# Mutating a nanobody against the POLO box domain of mouse PLK5

The surface this nanobody covered was mostly β-strand, with exposed hydrophobic side chains bordered by polar residues, a short loop and part of a helix. It belongs to the POLO box domain of mouse inactive serine/threonine-protein kinase PLK5.

Target sequence: DISLLSFIADSQAMVMLFSNGTVQVSLKTSQTQLVLSGEDEDLLLTLQEPGGPAVGVSYTLDVLRSHGFTLAVHHHLRHGLHLLQSV

Starting nanobody: EVQLVESGGGLVQPGGSLRLSCAASGRTDNILISAWYRQAPGKGRELVAGITSEGYTDYADSVKGRFTISRDNAKNTLYLQMNSLRPEDTAVYYCAALELAPGPKLYTQNTPPDYWGQGTLVTVSS

The two are predicted to dock like this:
Amino acid sequence: DISLLSFIADSQAMVMLFSNGTVQVSLKTSQTQLVLSGEDEDLLLTLQEPGGPAVGVSYTLDVLRSHGFTLAVHHHLRHGLHLLQSV
Amino acid sequence: EVQLVESGGGLVQPGGSLRLSCAASGRTDNILISAWYRQAPGKGRELVAGITSEGYTDYADSVKGRFTISRDNAKNTLYLQMNSLRPEDTAVYYCAALELAPGPKLYTQNTPPDYWGQGTLVTVSS
């Protein structure tokens, strides 16, 4: 089973680490989540937003290299990095 | 700032079921984790089950498949449904809550809760 090992949180965001290596970045004000799963060439980024697909929209490394990050994905990564650097 | 009051403990036979409740009052809007701990006589306090504000649950291995943690946000109440009870489940059960810190903080399984209830005794015996 996959379990939540730890998380870093402040009033705006939460970064969660799971037992299978998955990382989730949640932004509280927008109720959006970016899930980072897999490793290296199998890395998958899944964005979940209100009003979007329940399973979210997934981006492979190839897609990100070709089309770049959307603003939403970039925003989650910035908040996640900020929290990780704060502890 | 947060008060937690457990209820529902008692004497039950092995294989039986019991549902614990924990009523929360006060300033509950910043609670990140609600949890049940237990302490058997002569033992340390151990985590039984936890639930995060986002709904993720986790359980001690010894209770997985038998216990279910849940929360009713409208009633500000945390529950622990305990099924297939065994004598080794005998303990004082405590409701606990962990509050969001003002700034960035790492939360792990070892992070001590900020608030504790008084405890409710569960005895599983023939």

Numbering is sequential along each chain and follows no antibody scheme. All structures were predicted, and all outcomes were computed from their interfaces rather than measured.

At the start, CDR3 residues Lys105 and Tyr107 formed backbone hydrogen bonds with target Ala9 and Phe7, respectively. Leu32 and Ile33 of CDR1 leaned on target Phe7, while Glu54 and Tyr56 of CDR2 together covered target Met14, Met16 and Phe18. Each mutant was made from, and compared with, the best design so far, called the working design.

## 1. p.Glu54Tyr and p.Pro104Thr

Combining p.Glu54Tyr in CDR2 with p.Pro104Thr in CDR3 was predicted to be strongly deleterious. Glu54 had rested on target Met14 and Met16, and Pro104 on target Asp10, Leu83 and Ser86. The mutant could not be placed reliably, so its contacts were unknown. Losing the rigid proline may have loosened CDR3, but either mutation could have been responsible. The starting design stayed.

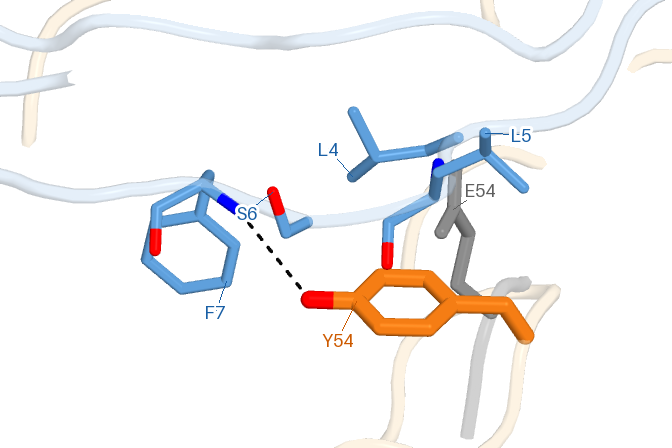
The p.Glu54Tyr site, with the old binder laid onto the new pose, shows the old side chain in gray, the new in orange, and target Leu4, Leu5, Ser6 and Phe7 in blue. Each close-up shows one of several predicted models, with close polar atoms joined by dashes; only those that persist from model to model count as bonds in the text.

## 2. p.Glu54Arg and p.Asp58Lys

Computed binding went up with p.Glu54Arg and p.Asp58Lys, and this CDR2 mutant became the working design. Arg54 only grazed target Met14, Ser26 and Gln33, where glutamate had lain against the methionines. Asp58 had brushed target Ser3 and Leu4, and Lys58 brushed just Leu4. These contacts did not explain the gain. Replacing acidic groups with basic ones may have altered longer-range electrostatics.

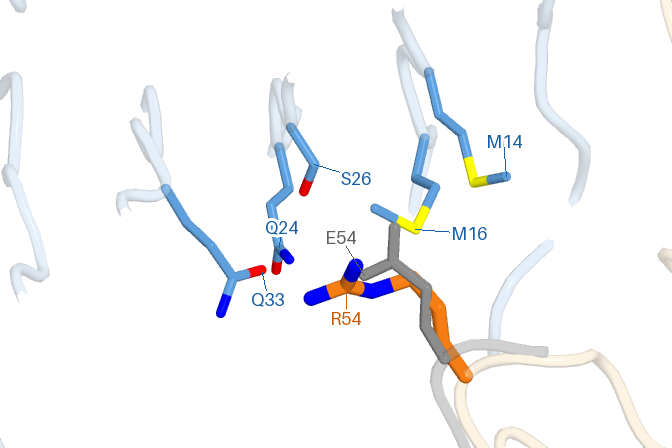
Binder p.Glu54Arg is shown with target Met14, Met16, Gln24, Ser26 and Gln33.

## 3. p.Leu106Arg

The CDR3 mutation p.Leu106Arg was predicted to be neutral and was not kept. Leucine had sat against target Ile8. Arginine preserved that contact, plausibly through its aliphatic stem, and also touched and hydrogen-bonded to target Ser6. Elsewhere, binder Arg54 settled against target Gln33. The added contacts brought no clear computed benefit.

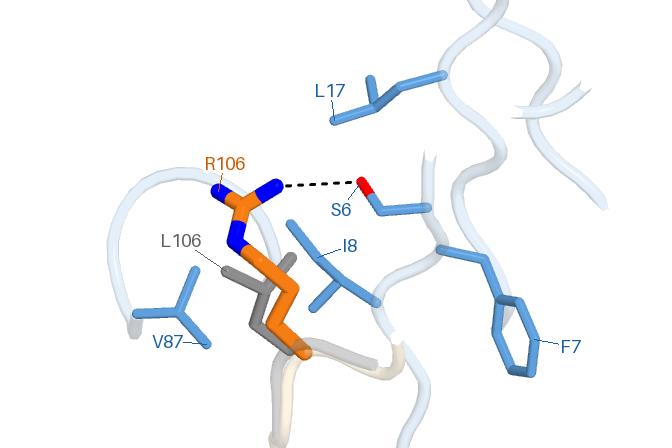
Target Ser6, Phe7, Ile8, Leu17 and Val87 are drawn around p.Leu106Arg.

## 4. p.Gly103Val

With p.Gly103Val in CDR3, the nanobody was predicted to bind more weakly, so glycine stayed. Gly103 had skimmed target Ala9 and Asp10, whereas valine skimmed only Ala9, and binder Thr52 gained contact with target Phe7. Glycine permits backbone angles that β-branched valine disfavors, so the cost may have come from loop shape.

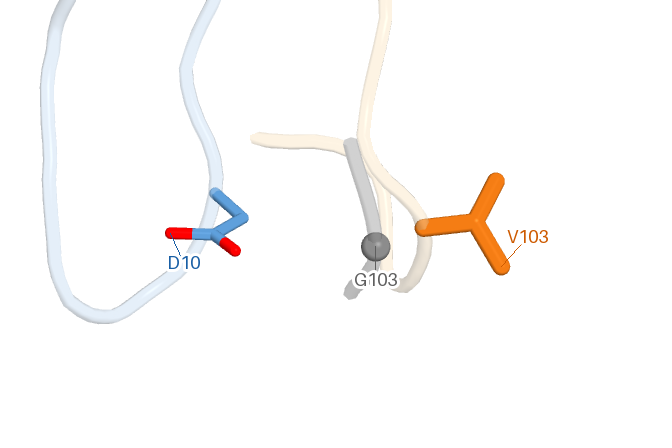
Binder p.Gly103Val appears with target Asp10.

## 5. p.Leu106Arg and p.Gln109Phe

Pairing p.Leu106Arg with p.Gln109Phe in CDR3 sent computed binding up sharply, and both entered the working design. Arg106 again retained target Ile8 while adding contact and a hydrogen bond with Ser6. Binder Thr108 now also rested on that serine. Gln109 had made no consistent contact, and Phe109 only just reached target Leu4.

Since p.Leu106Arg alone had been neutral, the gain depended on Phe109, either by itself or together with arginine. Its faint contact seemed too small an explanation, and it may instead have helped seat the loop.

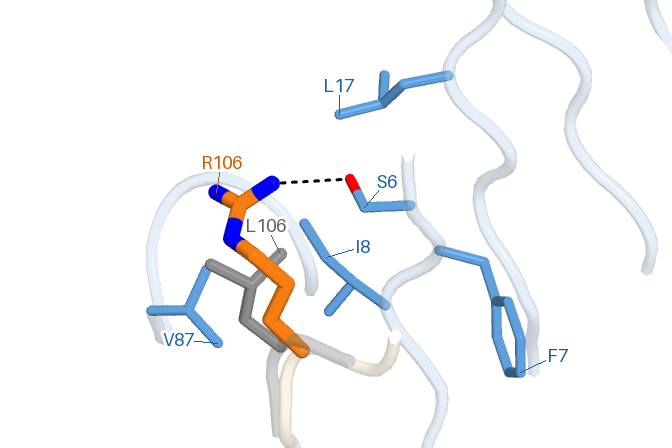
This view shows p.Leu106Arg with target Ser6, Phe7, Ile8, Leu17 and Val87.

## 6. p.Tyr56Met and p.Arg106Met

Together, p.Tyr56Met in CDR2 and p.Arg106Met in CDR3 were computed to be highly unfavorable and were dropped. Tyr56 had covered target Leu4, Met16 and Phe18 and hydrogen-bonded to Gln24, but methionine kept only Leu4 and Phe18. Met106 still lay against target Ser6 and Ile8, without arginine's hydrogen bond. Binder Arg54 also lost target Met16. The missing polar bonds and reduced cover of Met16 probably contributed, though the mutations' shares could not be separated.

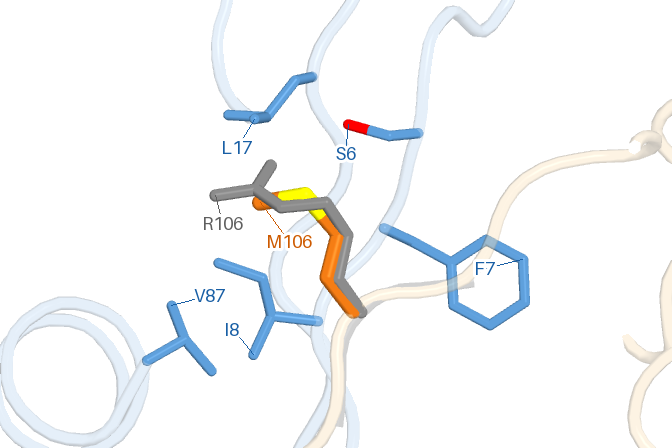
Binder p.Arg106Met is drawn with target Ser6, Phe7, Ile8, Leu17 and Val87.

## 7. p.Arg54Glu

The reversion p.Arg54Glu in CDR2 was predicted to be slightly beneficial and was carried forward. Arginine had contacted target Met16 and hydrogen-bonded to Gln33. Glutamate gave up that bond but lay against both Met14 and Met16, perhaps fitting them better with its shorter stem. This suggested that Lys58 had supplied the gain in mutant 2, although CDR3 had changed since then.

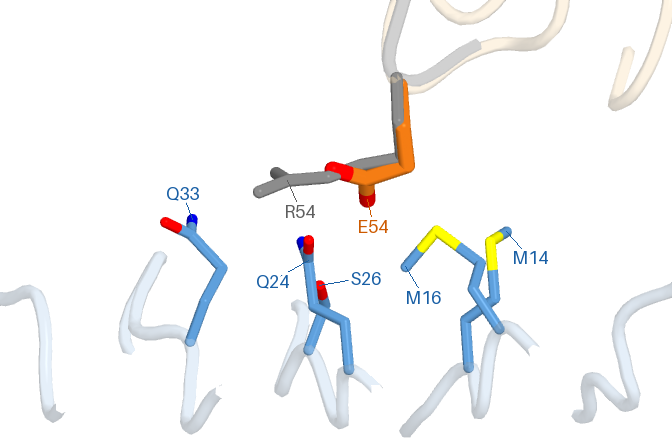
Target Met14, Met16, Gln24, Ser26 and Gln33 accompany p.Arg54Glu.

## 8. p.Leu100Asn and p.Phe109Glu

Computed binding went down steeply with p.Leu100Asn and p.Phe109Glu, both in CDR3, and neither was kept. Leu100 had pressed against target Ala9 and Asp10, while Phe109 had brushed Leu4. No dependable binding arrangement emerged for the mutant. Making both hydrophobic residues polar may have removed support for the loop, but neither mutation was tested alone.

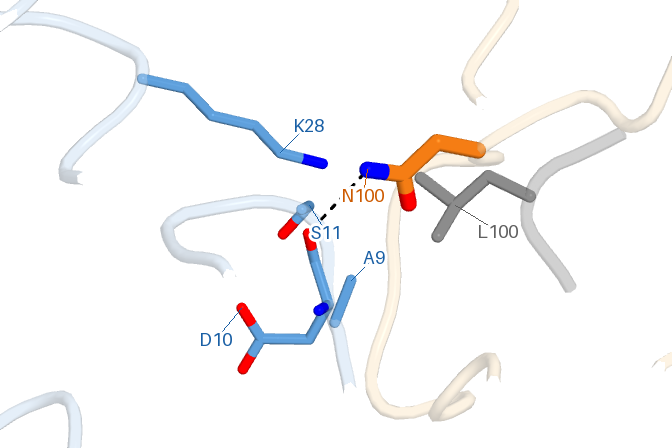
Binder p.Leu100Asn is shown with target Ala9, Asp10, Ser11 and Lys28.

## 9. p.Arg106Val

On its own, p.Arg106Val was expected to hurt, so arginine remained. Valine touched target Val87 but lost the contacts with Ser6 and Ile8, including the Ser6 hydrogen bond. A short, branched side chain apparently could not reach along the target strand from this CDR3 position.

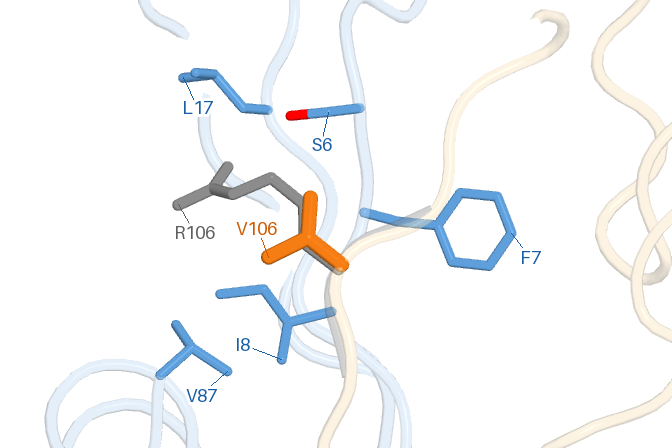
The p.Arg106Val close-up includes target Ser6, Phe7, Ile8, Leu17 and Val87.

## 10. p.Tyr56Ile and p.Arg106Leu

The mutant carrying p.Tyr56Ile and p.Arg106Leu was predicted to bind more weakly and was set aside. Like methionine before it, Ile56 kept target Leu4 and Phe18 but lost Met16 and the Gln24 hydrogen bond. Leu106 contacted target Ser6, Ile8 and Val87 without hydrogen bonding. As in mutant 6, hydrophobic contact seemed a poor substitute for side chains that also offered a polar tip.

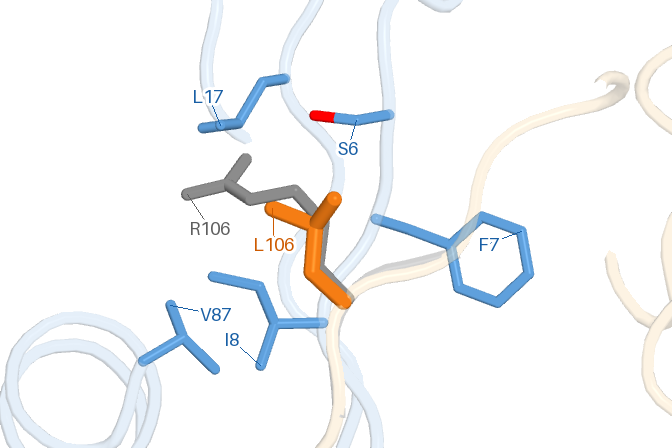
Binder p.Arg106Leu appears with target Ser6, Phe7, Ile8, Leu17 and Val87.

## 11. p.Thr52Leu and p.Lys105Met

Introducing p.Thr52Leu in CDR2 and p.Lys105Met in CDR3 was computed to be unfavorable, leaving the working design unchanged. Thr52 had lightly touched target Leu4 and Phe7, whereas leucine sat against Phe7 and Met16. Met105 preserved the backbone bond to target Ala9.

Binder Leu32 gained contact with target Ala9, and Glu54 gained hydrogen bonds to target Gln24 and Gln33. However, binder Tyr56 lost Met16 and its Gln24 bond, and Tyr107 lost Ala9. The larger leucine may have displaced Tyr56, though a cost from Met105 could not be excluded.

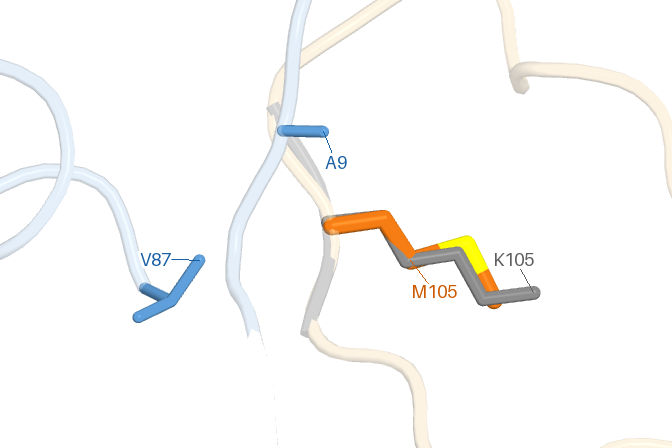
Target Ala9 and Val87 are drawn with p.Lys105Met.

## 12. p.Glu54Asp and p.Arg106Gly

The pair p.Glu54Asp and p.Arg106Gly was predicted to be severely deleterious and was discarded. Glu54 had covered target Met14 and Met16, and Arg106 had engaged Ser6 and Ile8. The mutant's placement was too uncertain for contacts to be assigned. Aspartate shortens the reach, and glycine removes the side chain while freeing the backbone, so either could have contributed.

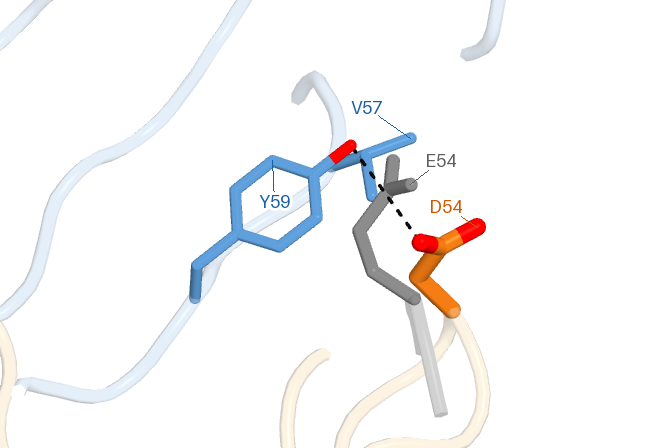
With the old binder laid onto the new pose, p.Glu54Asp is shown with target Val57 and Tyr59.

## 13. p.Lys105Thr and p.Thr108Glu

Computed binding went down slightly with the CDR3 mutations p.Lys105Thr and p.Thr108Glu, which were not adopted. Thr105 kept the backbone bond to target Ala9. Thr108 had rested on target Ser6, but glutamate merely grazed Leu5 and Ser6. Binder Phe109 settled onto target Leu4, while Glu54 and Arg106 lost their packing against target Met14 and Ser6, respectively. A looser fit around Ser6 may explain the small decline.

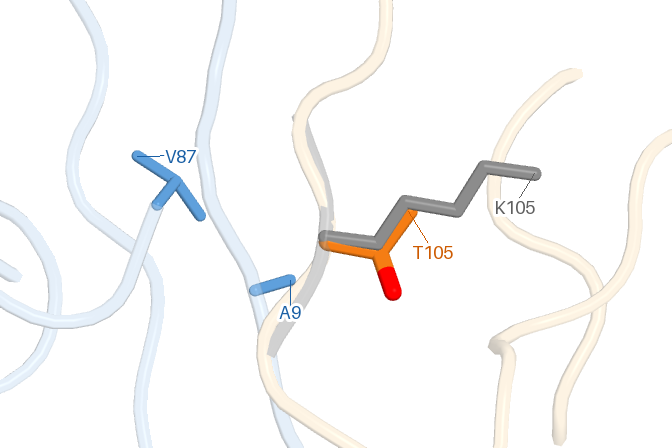
Binder p.Lys105Thr is pictured with target Ala9 and Val87.

## 14. p.Leu100Arg

In CDR3, p.Leu100Arg was expected to hurt and was rejected. Leucine had contacted target Ala9 and Asp10. Arginine shifted to Asp10 and Ser11 and hydrogen-bonded to the target backbone at Asp10 and Ala13, but brought its positive charge near target Lys28.

That lysine gained a salt bridge from binder Asp29 and a hydrogen bond from Asn30. Binder Glu54 bonded to target Ser26 but left Met14, and Tyr56 left target Leu4. Charge repulsion and lost hydrophobic contact probably outweighed the new polar bonds.

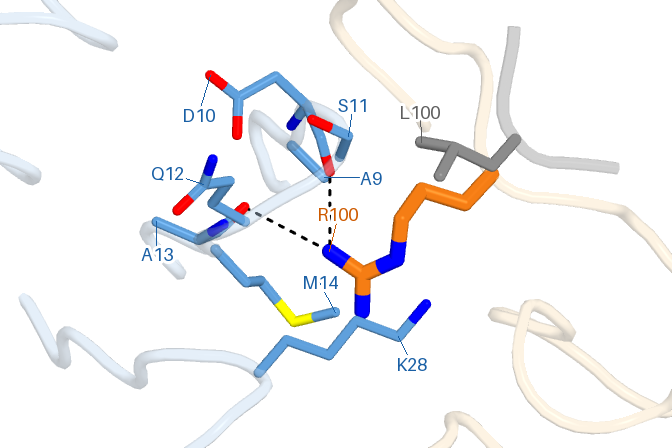
The p.Leu100Arg view includes target Ala9, Asp10, Ser11, Ala13 and Lys28.

## The resulting design and the target's preferences

The best design overall was mutant 7: EVQLVESGGGLVQPGGSLRLSCAASGRTDNILISAWYRQAPGKGRELVAGITSEGYTKYADSVKGRFTISRDNAKNTLYLQMNSLRPEDTAVYYCAALELAPGPKRYTFNTPPDYWGQGTLVTVSS

It differed from the start by p.Asp58Lys, p.Leu106Arg and p.Gln109Phe, and was predicted to bind much more tightly, with a confidently modelled interface.

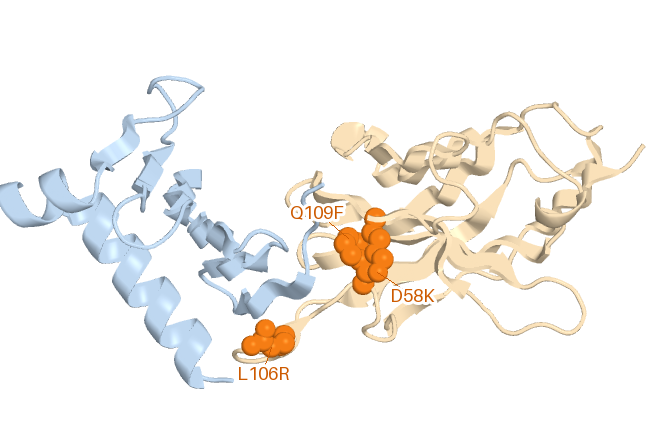
The whole final complex shows the target in pale blue, the binder in pale orange, and side chains that differ from the start as orange spheres.

The predictions favored a binder whose CDR3 backbone paired with target Phe7 and Ala9, with binder Leu32, Ile33 and Tyr107 gathered around that phenylalanine. The backbone bond from position 105 survived both replacements tried there. On the neighboring hydrophobic patch, the preferred binder residues were Glu54 over target Met14 and Met16, and Tyr56, which combined a broad ring with a hydrogen bond to target Gln24.

Within CDR3, the models favored hydrophobic Leu100, flexible Gly103 and, once Phe109 was present, the long, hydrogen-bonding Arg106 alongside Thr108 at target Ser6. Binder Pro104 contacted the target helix, though it was never changed alone. Phe109 and probably Lys58 were predicted to help despite little direct contact.

The predictions argued against a positive charge at binder position 100 near target Lys28, and against valine at 103 or 106. Less directly, paired mutations warned against extra bulk at 52, purely hydrophobic replacements for Tyr56, and acidic residues at 108 or 109.